# Reading an antibody interface: mutations against a DUF1543 domain protein

The target is a DUF1543 domain-containing protein from Neisseriales; DUF marks a domain of unknown function. The binder is an antibody Fv, a heavy-chain and a light-chain variable domain, each numbered sequentially from its first residue. Structures and binding effects alike come from computer modelling: sensible estimates, presumably, but none was measured.

Target sequence: MKLFIIHVGYYDYDIGMYELHSQFLVASDTAAAAKAKVMAKDVFKAKQMHIDGIQEINQVEGYSLSLQPSTQHIENKIYNYSEIKAL

Starting design: VH: QVQLQESGPGLVKPSETLSVTCTVSGGSISDRFQLWGWIRQPPGKGLEWIGSINSNGRTFYNPSLKSRVTISVDTSKNQFSLKLSSVTAADTAVYYCARSSLELLPELRVLLVKGFDHWGQGTLVTVSS VL: DIQMTQSPSTLSASVGDSVTITCRASQSIVILVAWYQQKPGKAPKLLIYKASTLESGVPSRFSGSGSGTEFTLTISSLQPDDFATYYCQQDFRHPRTFGQGTKLEIK

Here is the predicted structure of the unmutated complex.
Amino acid sequence: MKLFIIHVGYYDYDIGMYELHSQFLVASDTAAAAKAKVMAKDVFKAKQMHIDGIQEINQVEGYSLSLQPSTQHIENKIYNYSEIKAL
Amino acid sequence: QVQLQESGPGLVKPSETLSVTCTVSGGSISDRFQLWGWIRQPPGKGLEWIGSINSNGRTFYNPSLKSRVTISVDTSKNQFSLKLSSVTAADTAVYYCARSSLELLPELRVLLVKGFDHWGQGTLVTVSS
Amino acid sequence: DIQMTQSPSTLSASVGDSVTITCRASQSIVILVAWYQQKPGKAPKLLIYKASTLESGVPSRFSGSGSGTEFTLTISSLQPDDFATYYCQQDFRHPRTFGQGTKLEIK
């Protein structure tokens, strides 16, 4: 089980005229499986996204990554713009 | 809390231009990630989307009406307006203005539409000689 | 254009009943459907968006489900306030389109 970042692009004319981008974080055994998981997501289909790139993340700043199953839901921490400025 | 109110003449002669204005209060029409729409309902009938304008000023029109419809914004008055040209009796309807907001999926930073979550009370416009 | 077809057109029910209204899209809209309630002489009120997400302030007896082309609105334990006309609307593509409506009447 590895961590993948799936980079996507899409157009949303309700928001603007330029191509928009997003990223999915996916736990998967292979890049092909990660791609398939992203393409099956409702938001991917609803925005008619396309995949621009796939990263398999195995090491960050000298730390090796190891994914462990969790028996509990753990929320990710998301900092908004105001919170970032206060750091 | 955002509030919307339609105003305009209740009677329009055939072949003339129907004009309705929506006044927005409790919020700014220039706020990002908002879609400002016009929907109409002929008496006793269903709802028809006429068109919308987004926060960037881009307009989207129902193709069935596109040649006759114009939606515009006056940011100084916090208003957006509908003009429908060359009207006939088939254009008799209650005209609603409405707001659709976009909900952020924060992990993805993707915006999804919430539907029309705020509506004016509607104004009846009758097309008659 | 994406056509939205509701069924039934009219539904009679009693207080305390559970009812289901169906909406079918002419092509897949994924989950991008909204449901509205409209009472005579009033503007529509948003109940549900993204097929199953309840708008703030809407009672939990309202629920939505579906994906692709088939969607349902379910009202459990009907209250007197629930007798109204209901509309579905697709938010997938322009032009936005509505179903023709379902009138829910007291039996």
């Amino acid at each position: 089980m590895k961590l993948f970042i799936i980079h996507v692009g899409y157009y949303d004319y309700d928001i603007g005229m330029y191509e928009l981008h997003s990223q999915f974080l996916v736990a998967s055994d292979t890049a092909a499986a990660a791609k398939a998981k992203v393409m099956a997501k409702d938001v991917f289909k609803a925005k008619q996204m396309h995949i621009d790139g796939i990263q398999e993340i195995n090491q960050v700043e000298g730390y090796s990554l190891s994914l462990q199953p969790s028996t509990q839901h753990i929320e990710n921490k998301i900092y908004n713009y105001s919170e970032i400025k206060a750091l | 809390q955002v509030q919307l109110q339609e105003s305009g003449p209740g009677l329009v002669k055939p072949s003339e231009t129907l004009s309705v204005t929506c006044t927005v209060s409790g919020g700014s029409i220039s706020d990002r990630f908002q879609l400002w729409g016009w929907i109409r309902q002929p008496p006793g009938k269903g709802l028809e989307w006429i068109g919308s304008i987004n926060s960037n000023g881009r307009t989207f029109y129902n193709p069935s009406l596109k040649s006759r419809v114009t939606i515009s914004v006056d940011t100084s008055k916090n208003q957006f307006s509908l003009k429908l040209s060359s009207v006939t009796a088939a254009d008799t309807a209650v005209y609603y203005c409405a707001r659709s907001s976009l909900e952020l999926l924060p992990e993805l930073r993707v915006l999804l539409v919430k539907g029309f979550d705020h509506w004016g009370q509607g104004t009846l416009v009758t097309v008659s000689s | 254009d994406i056509q939205m077809t509701q069924s039934p057109s009219t539904l009679s029910a009693s207080v305390g009943d559970s009812v289901t209204i169906t909406c079918r899209a002419s092509q897949s809209i994924v989950i991008l459907v909204a449901w509205y309630q409209q009472k005579p002489g009033k503007a529509p009120k948003l109940l549900i968006y993204k097929a199953s997400t309840l708008e703030s302030g809407v009672p939990s007896r309202f629920s939505g489900s579906g994906s692709g082309t088939e969607f349902t609105l379910t009202i459990s334990s009907l209250q007197p306030d629930d007798f109204a006309t209901y509309y579905c609307q697709q938010d997938f593509r322009h032009p936005r389109t509505f179903g023709q409506g379902t009138k829910l009447e007291i039996k």

## The site and the starting interface

The target's site combined a loop from Asp12 to Met17, a helix including Asp42, Val43, Ala46 and Lys47, and strand residues Tyr10 and Ser22 to Phe24. It offered greasy patches beside acidic Asp14 and Asp42.

In the starting model, heavy-chain Asn54 and Asn56 hydrogen-bonded through their side chains to the backbone of target Tyr13 and Ile15. Heavy-chain Leu105, Leu108, Val110 and Leu111 supplied nonpolar contacts. Light-chain Val30, Ile31, Leu32 and Phe92 covered the helix, while light-chain Arg96 formed a salt bridge with target Asp14.

## Light-chain Phe32, Leu92, Phe93 and Lys96

This design combined light-chain Leu32 to Phe, Phe92 to Leu, Arg93 to Phe and Arg96 to Lys. It was predicted to bind worse, so the starting design remained the current lead. Leu32 and Phe92 had touched target Ala46, and Arg93 had hydrogen-bonded to Gln48. The mutant's placement was too uncertain to compare contacts, but Phe93 has no polar side-chain group for Gln48, a plausible part of the loss.

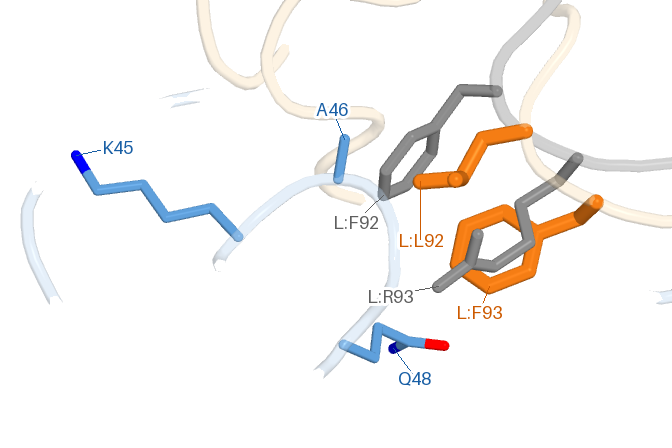
Old side chains in gray, new in orange and target residues in blue: light-chain Phe92 to Leu and Arg93 to Phe, near target Lys45, Ala46 and Gln48. Dashes in these pictures mark polar contacts in a single prediction; the text follows the consensus of the predictions, so the two can differ.

## Heavy-chain Arg56, Glu106 and Leu107, light-chain Phe31

Here heavy-chain Asn56 to Arg, Pro106 to Glu and Glu107 to Leu joined light-chain Ile31 to Phe. Computed binding went down, and the lead was kept. Glu107 had hydrogen-bonded to target Asn76, which leucine's side chain cannot do. That may have contributed, but without a reliable mutant pose the four mutations cannot be separated.

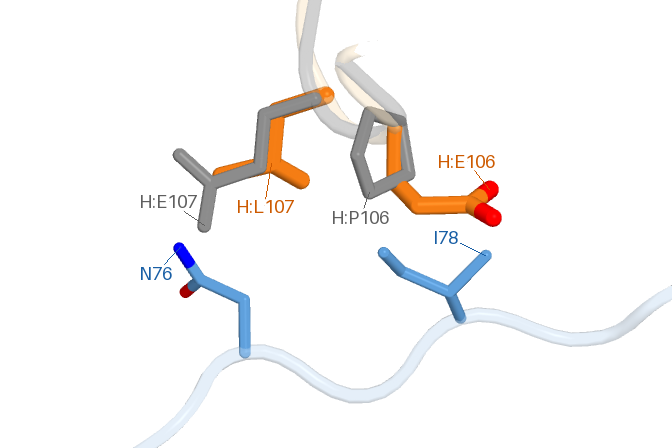
Heavy-chain Glu107 to Leu and Pro106 to Glu, with target Asn76 and Ile78.

## Heavy-chain Lys54, Ser56 and Arg107, light-chain Ala32

The next design carried heavy-chain Asn54 to Lys, Asn56 to Ser and Glu107 to Arg, plus light-chain Leu32 to Ala. The predicted effect was negative; the current lead stood. The first three positions had held hydrogen bonds to the target, and Leu32 had packed against Ala46. Alanine is smaller and probably covered that surface less well, though the new pose was unclear.

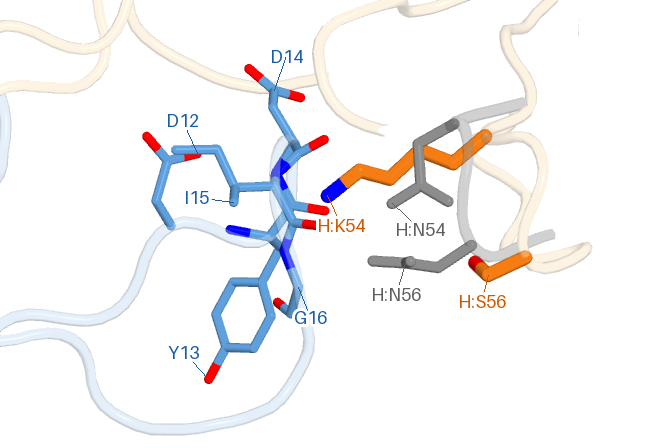
Heavy-chain Asn54 to Lys and Asn56 to Ser, laid onto the earlier design's pose, with target Asp12, Tyr13, Asp14, Ile15 and Gly16.

## Heavy-chain Asp56 and Pro110, light-chain Val32

Three mutations came together: heavy-chain Asn56 to Asp and Val110 to Pro, and light-chain Leu32 to Val. Predicted binding was weaker, leaving the lead unchanged. Val110 had sat among target Tyr10, Val43, Lys47 and Met49. Proline's rigid ring may have disturbed this loop, but no trustworthy pose was available to confirm it.

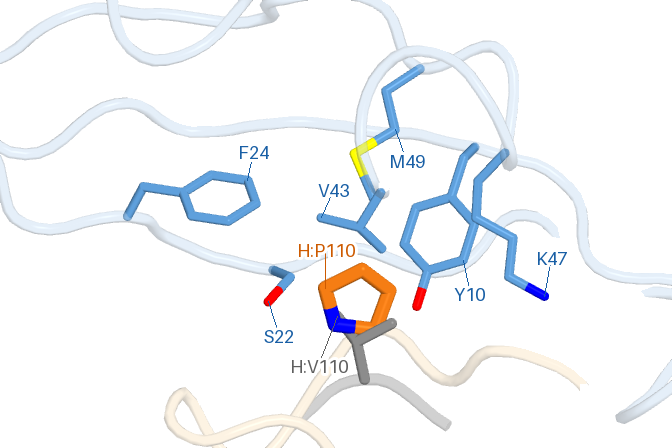
Heavy-chain Val110 to Pro, with target Tyr10, Ser22, Phe24, Val43, Lys47 and Met49.

## Heavy-chain Met55, Arg56, Met58 and Arg106

This design changed heavy-chain Ser55 to Met, Asn56 to Arg, Arg58 to Met and Pro106 to Arg. It was predicted to bind better and became the current lead. Ser55 had no steady contact, whereas Met55 reached target Ile15. Met58 exchanged Arg58's contact with Tyr13 for Gly16 and Met17. Arg56 gave up the hydrogen bond to Ile15 and made only slight contact, while Arg106 still lay against Ile78. The added nonpolar surface probably helped, though the group was tested as one.

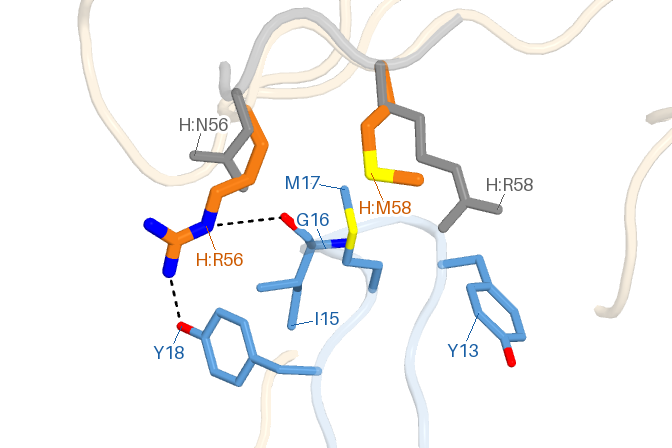
Heavy-chain Arg58 to Met and Asn56 to Arg, with target Tyr13, Ile15, Gly16, Met17 and Tyr18.

## Heavy-chain Ala55 and Ile56, light-chain Tyr31

Heavy-chain Met55 to Ala and Arg56 to Ile were combined with light-chain Ile31 to Tyr. The set was predicted to be harmful and was not carried forward. Ile56 gained contact with target Gly16, and Tyr31 added Ala46 to its contact with Asp42. Ala55, however, lost Ile15, a likely cost of its short side chain. Contacts from heavy-chain Val110 to Val43 and light-chain Arg93 to Gln48 also weakened.

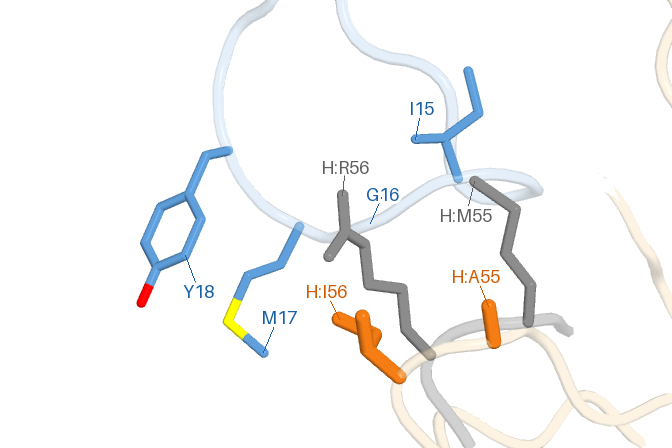
Heavy-chain Arg56 to Ile and Met55 to Ala, with target Ile15, Gly16, Met17 and Tyr18.

## Heavy-chain Met56 and Met112, light-chain Pro31 and Tyr93

Heavy-chain Arg56 to Met and Leu112 to Met were tried with light-chain Ile31 to Pro and Arg93 to Tyr. Computed binding went down sharply, and the lead held. The heavy-chain positions had made only slight contacts, while light-chain Ile31 had met target Asp42 and Arg93 had bonded to Gln48. Rigid proline may have upset the light-chain loop, but the uncertain pose leaves this open.

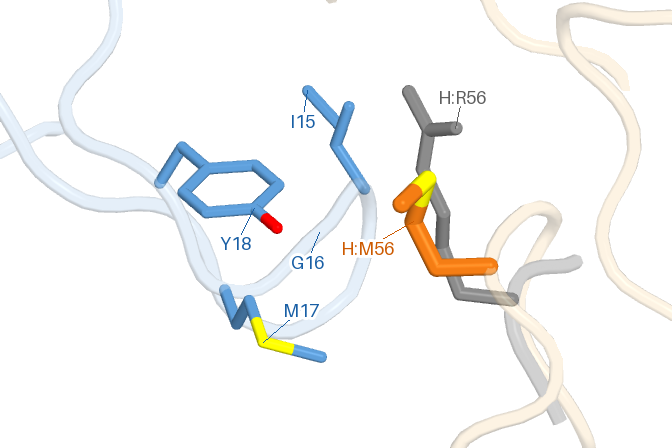
Heavy-chain Arg56 to Met, with target Ile15, Gly16, Met17 and Tyr18.

## Heavy-chain Arg102, Met108 and Ala110, light-chain Val31

The mutations were heavy-chain Leu102 to Arg, Leu108 to Met and Val110 to Ala, with light-chain Ile31 to Val. Predicted binding was far weaker, so none was kept. Leu108 had packed on target Phe24, and Val110 on Tyr10, Val43, Lys47 and Met49. Alanine's smaller side chain probably filled this nonpolar region less well; the modelled pose was too unsure to show more.

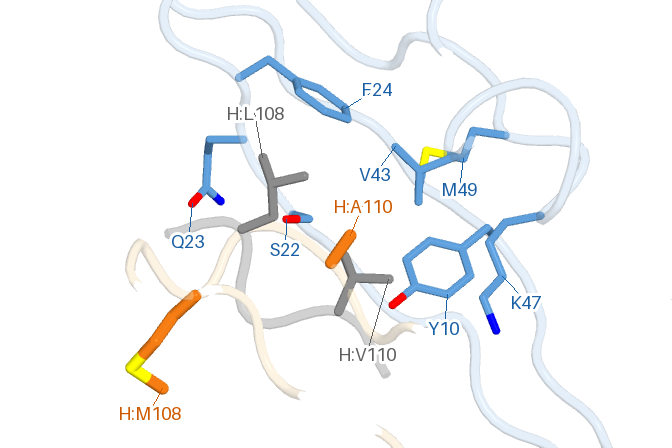
Heavy-chain Val110 to Ala and Leu108 to Met, with target Tyr10, Ser22, Gln23, Phe24, Val43, Lys47 and Met49.

## Heavy-chain Ile60 and Phe111, light-chain Arg32 and His93

Heavy-chain Phe60 to Ile and Leu111 to Phe accompanied light-chain Leu32 to Arg and Arg93 to His. The combination was predicted to be severely harmful, and the current lead remained. Heavy-chain Leu111 had packed on target Ile15, and light-chain Leu32 on Ala46. A charged arginine at the latter position was probably a poor match for alanine, though no dependable pose isolated its effect.

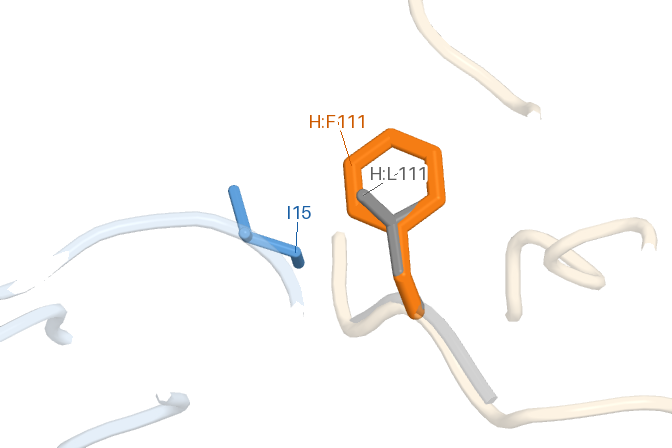
Heavy-chain Leu111 to Phe, with target Ile15.

## Heavy-chain Asp54, Met111 and Phe113, light-chain Lys93

This design joined heavy-chain Asn54 to Asp, Leu111 to Met and Val113 to Phe with light-chain Arg93 to Lys. The predicted effect was strongly negative; nothing was carried forward. Asn54 had lain against target Asp14 while hydrogen-bonding to Tyr13's backbone. Asp54 would bring a second negative charge near Asp14, a likely source of repulsion, but the pose was not settled.

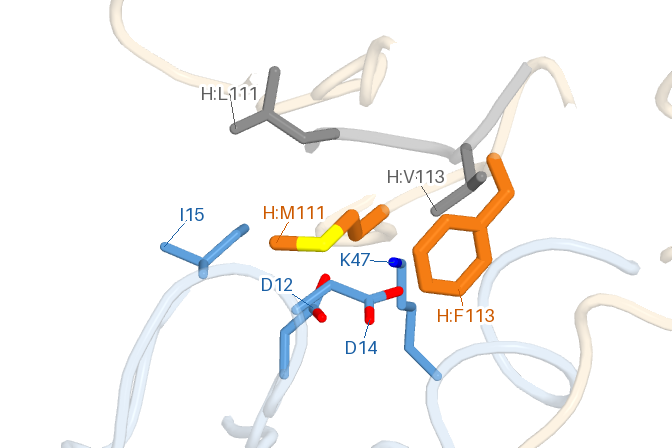
Heavy-chain Leu111 to Met and Val113 to Phe, laid onto the earlier design's pose, with target Asp12, Asp14, Ile15 and Lys47.

## Heavy-chain Lys32 and Arg58, light-chain Tyr92

Heavy-chain Arg32 to Lys and Met58 to Arg were paired with light-chain Phe92 to Tyr. This design was predicted to bind worse, and the lead was retained. Position 32 had no steady target contact before or after, and Tyr92 kept Phe92's contact with target Ala46. Arg58 only grazed Gly16 and Met17, where Met58 had packed; methionine's nonpolar side chain probably suited that surface better.

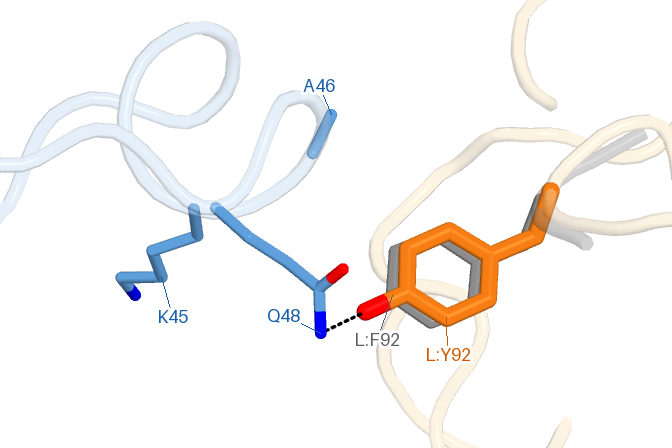
Light-chain Phe92 to Tyr, with target Lys45, Ala46 and Gln48.

## Heavy-chain Ile60 and Phe102

Two heavy-chain mutations, Phe60 to Ile and Leu102 to Phe, were made together. Computed binding went up, giving a new current lead. Ile60 kept contact with target Tyr13, while Phe102 packed on Asp14, where Leu102 had only brushed Ile15. Yet Asn54 lost its contacts with Tyr13 and Asp14, and Met55 lost Ile15. The contacts therefore do not fully explain the gain.

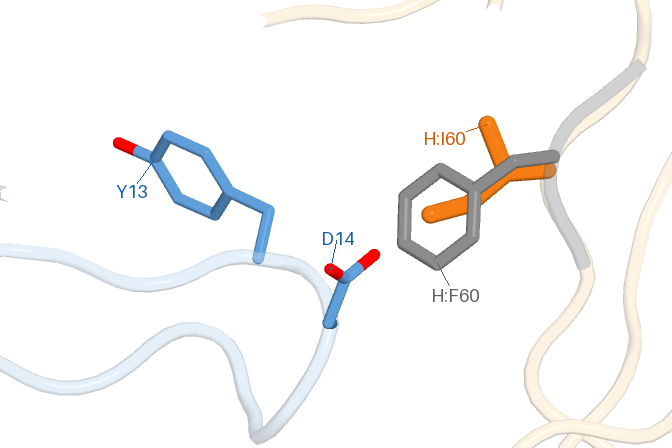
Heavy-chain Phe60 to Ile, with target Tyr13 and Asp14.

## Heavy-chain Ile35, Met60 and Phe112

The heavy chain then received Leu35 to Ile, Ile60 to Met and Leu112 to Phe. Predicted binding was stronger, and all three entered the current lead. Ile35 still packed on target Asp14, and Met60 touched Tyr13 only lightly. Phe112 gained firm contact with Val43, Ala46 and Lys47, probably through its larger nonpolar surface. Asn54 regained its contacts, while Met58 lost Gly16 and Val110 lost Tyr10.

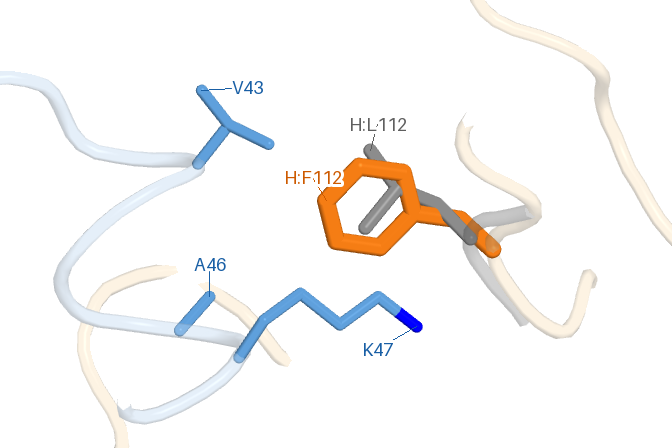
Heavy-chain Leu112 to Phe, with target Val43, Ala46 and Lys47.

## Heavy-chain Tyr111, light-chain Tyr92 and Lys94

Heavy-chain Leu111 to Tyr was tested with light-chain Phe92 to Tyr and His94 to Lys. The set was predicted to be harmless but no better, so the lead did not change. Tyr111 and Tyr92 preserved the contacts of the residues they replaced. Lys94 exchanged a hydrogen bond with target Asp14 for a salt bridge, consistent with their opposite charges.

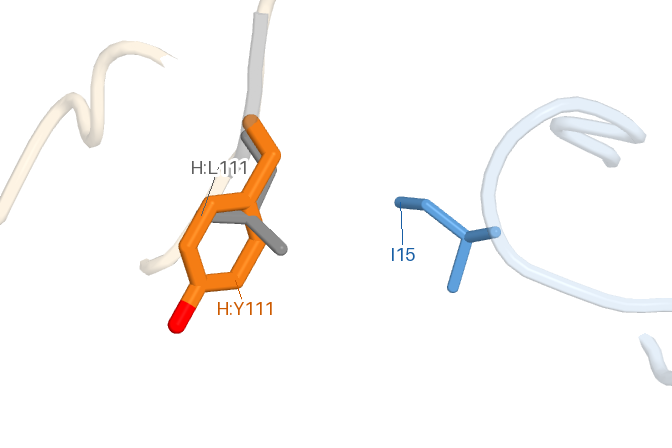
Heavy-chain Leu111 to Tyr, with target Ile15.

## Heavy-chain Ser55 and Pro111, light-chain Tyr92

Next came heavy-chain Met55 to Ser and Leu111 to Pro, with light-chain Phe92 to Tyr. Predicted binding was much weaker, and the lead stayed in place. Pro111 and Tyr92 kept their listed contacts, but Ser55 lost both its backbone bond to target Asp14 and its packing on Ile15. Serine's small, polar side chain probably served Ile15 poorly. Other contacts shifted in both directions, so the size of the drop is not fully explained.

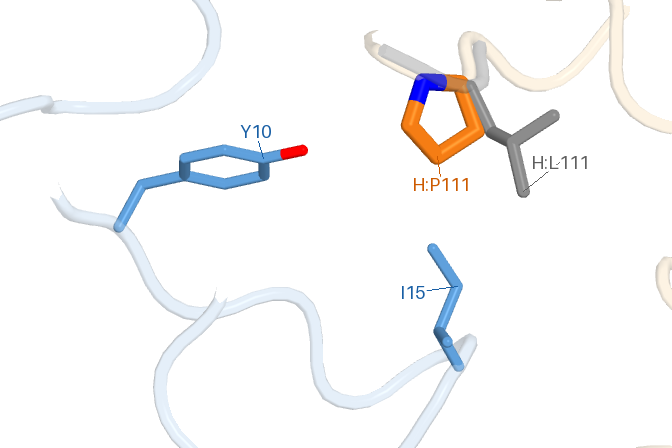
Heavy-chain Leu111 to Pro, with target Tyr10 and Ile15.

## Heavy-chain His109 and Leu113, light-chain Phe31 and Lys94

This design combined heavy-chain Arg109 to His and Val113 to Leu with light-chain Ile31 to Phe and His94 to Lys. It was predicted to bind better and replaced the lead. Phe31 kept target Asp42 and added Ala46, while Lys94 formed a salt bridge with Asp14; its positive charge probably suited that acidic residue. His109 and Leu113 largely preserved earlier contacts. Heavy-chain Glu107 lost its bond to Asn76, and light-chain Asp91 now lay near like-charged Asp14.

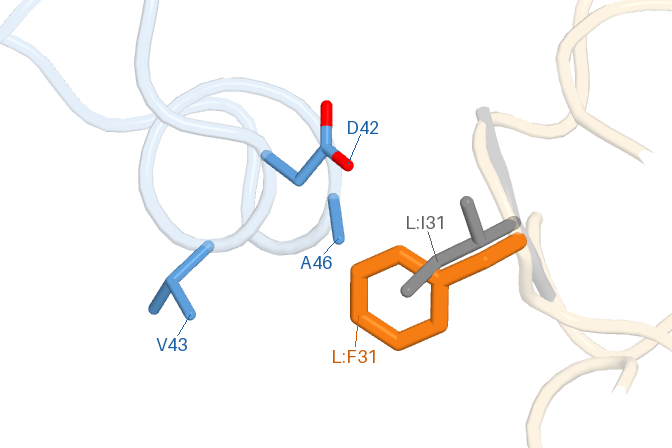
Light-chain Ile31 to Phe, with target Asp42, Val43 and Ala46.

## The final design

That last design was the overall best, with computed binding far stronger than at the start.

Final design: VH: QVQLQESGPGLVKPSETLSVTCTVSGGSISDRFQIWGWIRQPPGKGLEWIGSINMRGMTMYNPSLKSRVTISVDTSKNQFSLKLSSVTAADTAVYYCARSSFELLRELHVLFLKGFDHWGQGTLVTVSS VL: DIQMTQSPSTLSASVGDSVTITCRASQSIVFLVAWYQQKPGKAPKLLIYKASTLESGVPSRFSGSGSGTEFTLTISSLQPDDFATYYCQQDFRKPRTFGQGTKLEIK

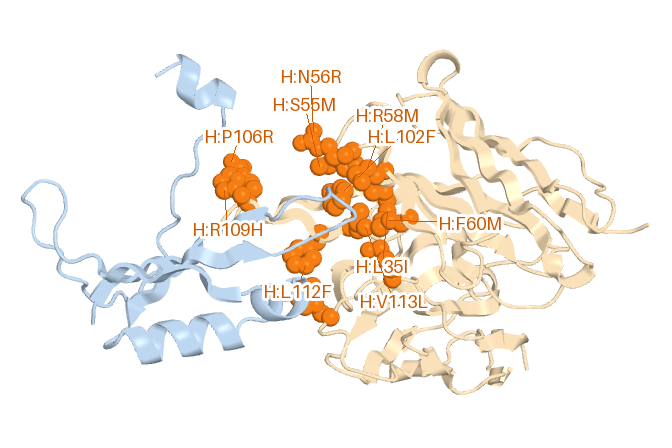
The whole final complex, with the target in pale blue, the binder in pale orange and side chains changed from the start as orange spheres.

## What this target wants from a binder

The predictions favor nonpolar side chains around the target's Asp14 to Met17 loop. Heavy-chain Met55 is the clearest case: both designs that shortened it lost Ile15 and scored worse, although other mutations came along. Met58 also looks preferable to arginine, and Phe102 accompanied a gain.

Against the helix, the predictions favor heavy-chain Phe112 and light-chain Phe31, both broad and nonpolar. Phe31 also appeared in an unsuccessful group, so its benefit depends on context or its partners. Keeping light-chain Leu32 and heavy-chain Val110 is prudent, since every group replacing either fared worse. Heavy-chain Leu111 tolerated tyrosine in one group, whereas groups with phenylalanine, methionine or proline did poorly.

Target Asp14 calls for positive charge from the light chain: Arg96 and Lys94 both formed salt bridges. Avoid adding negative charge nearby; Asp91 already sits uncomfortably close. Light-chain Arg93, bonded to Gln48, is also best retained, as is heavy-chain Asn54, which serves Tyr13's backbone. These remain cautious lessons, because no mutation was tested alone.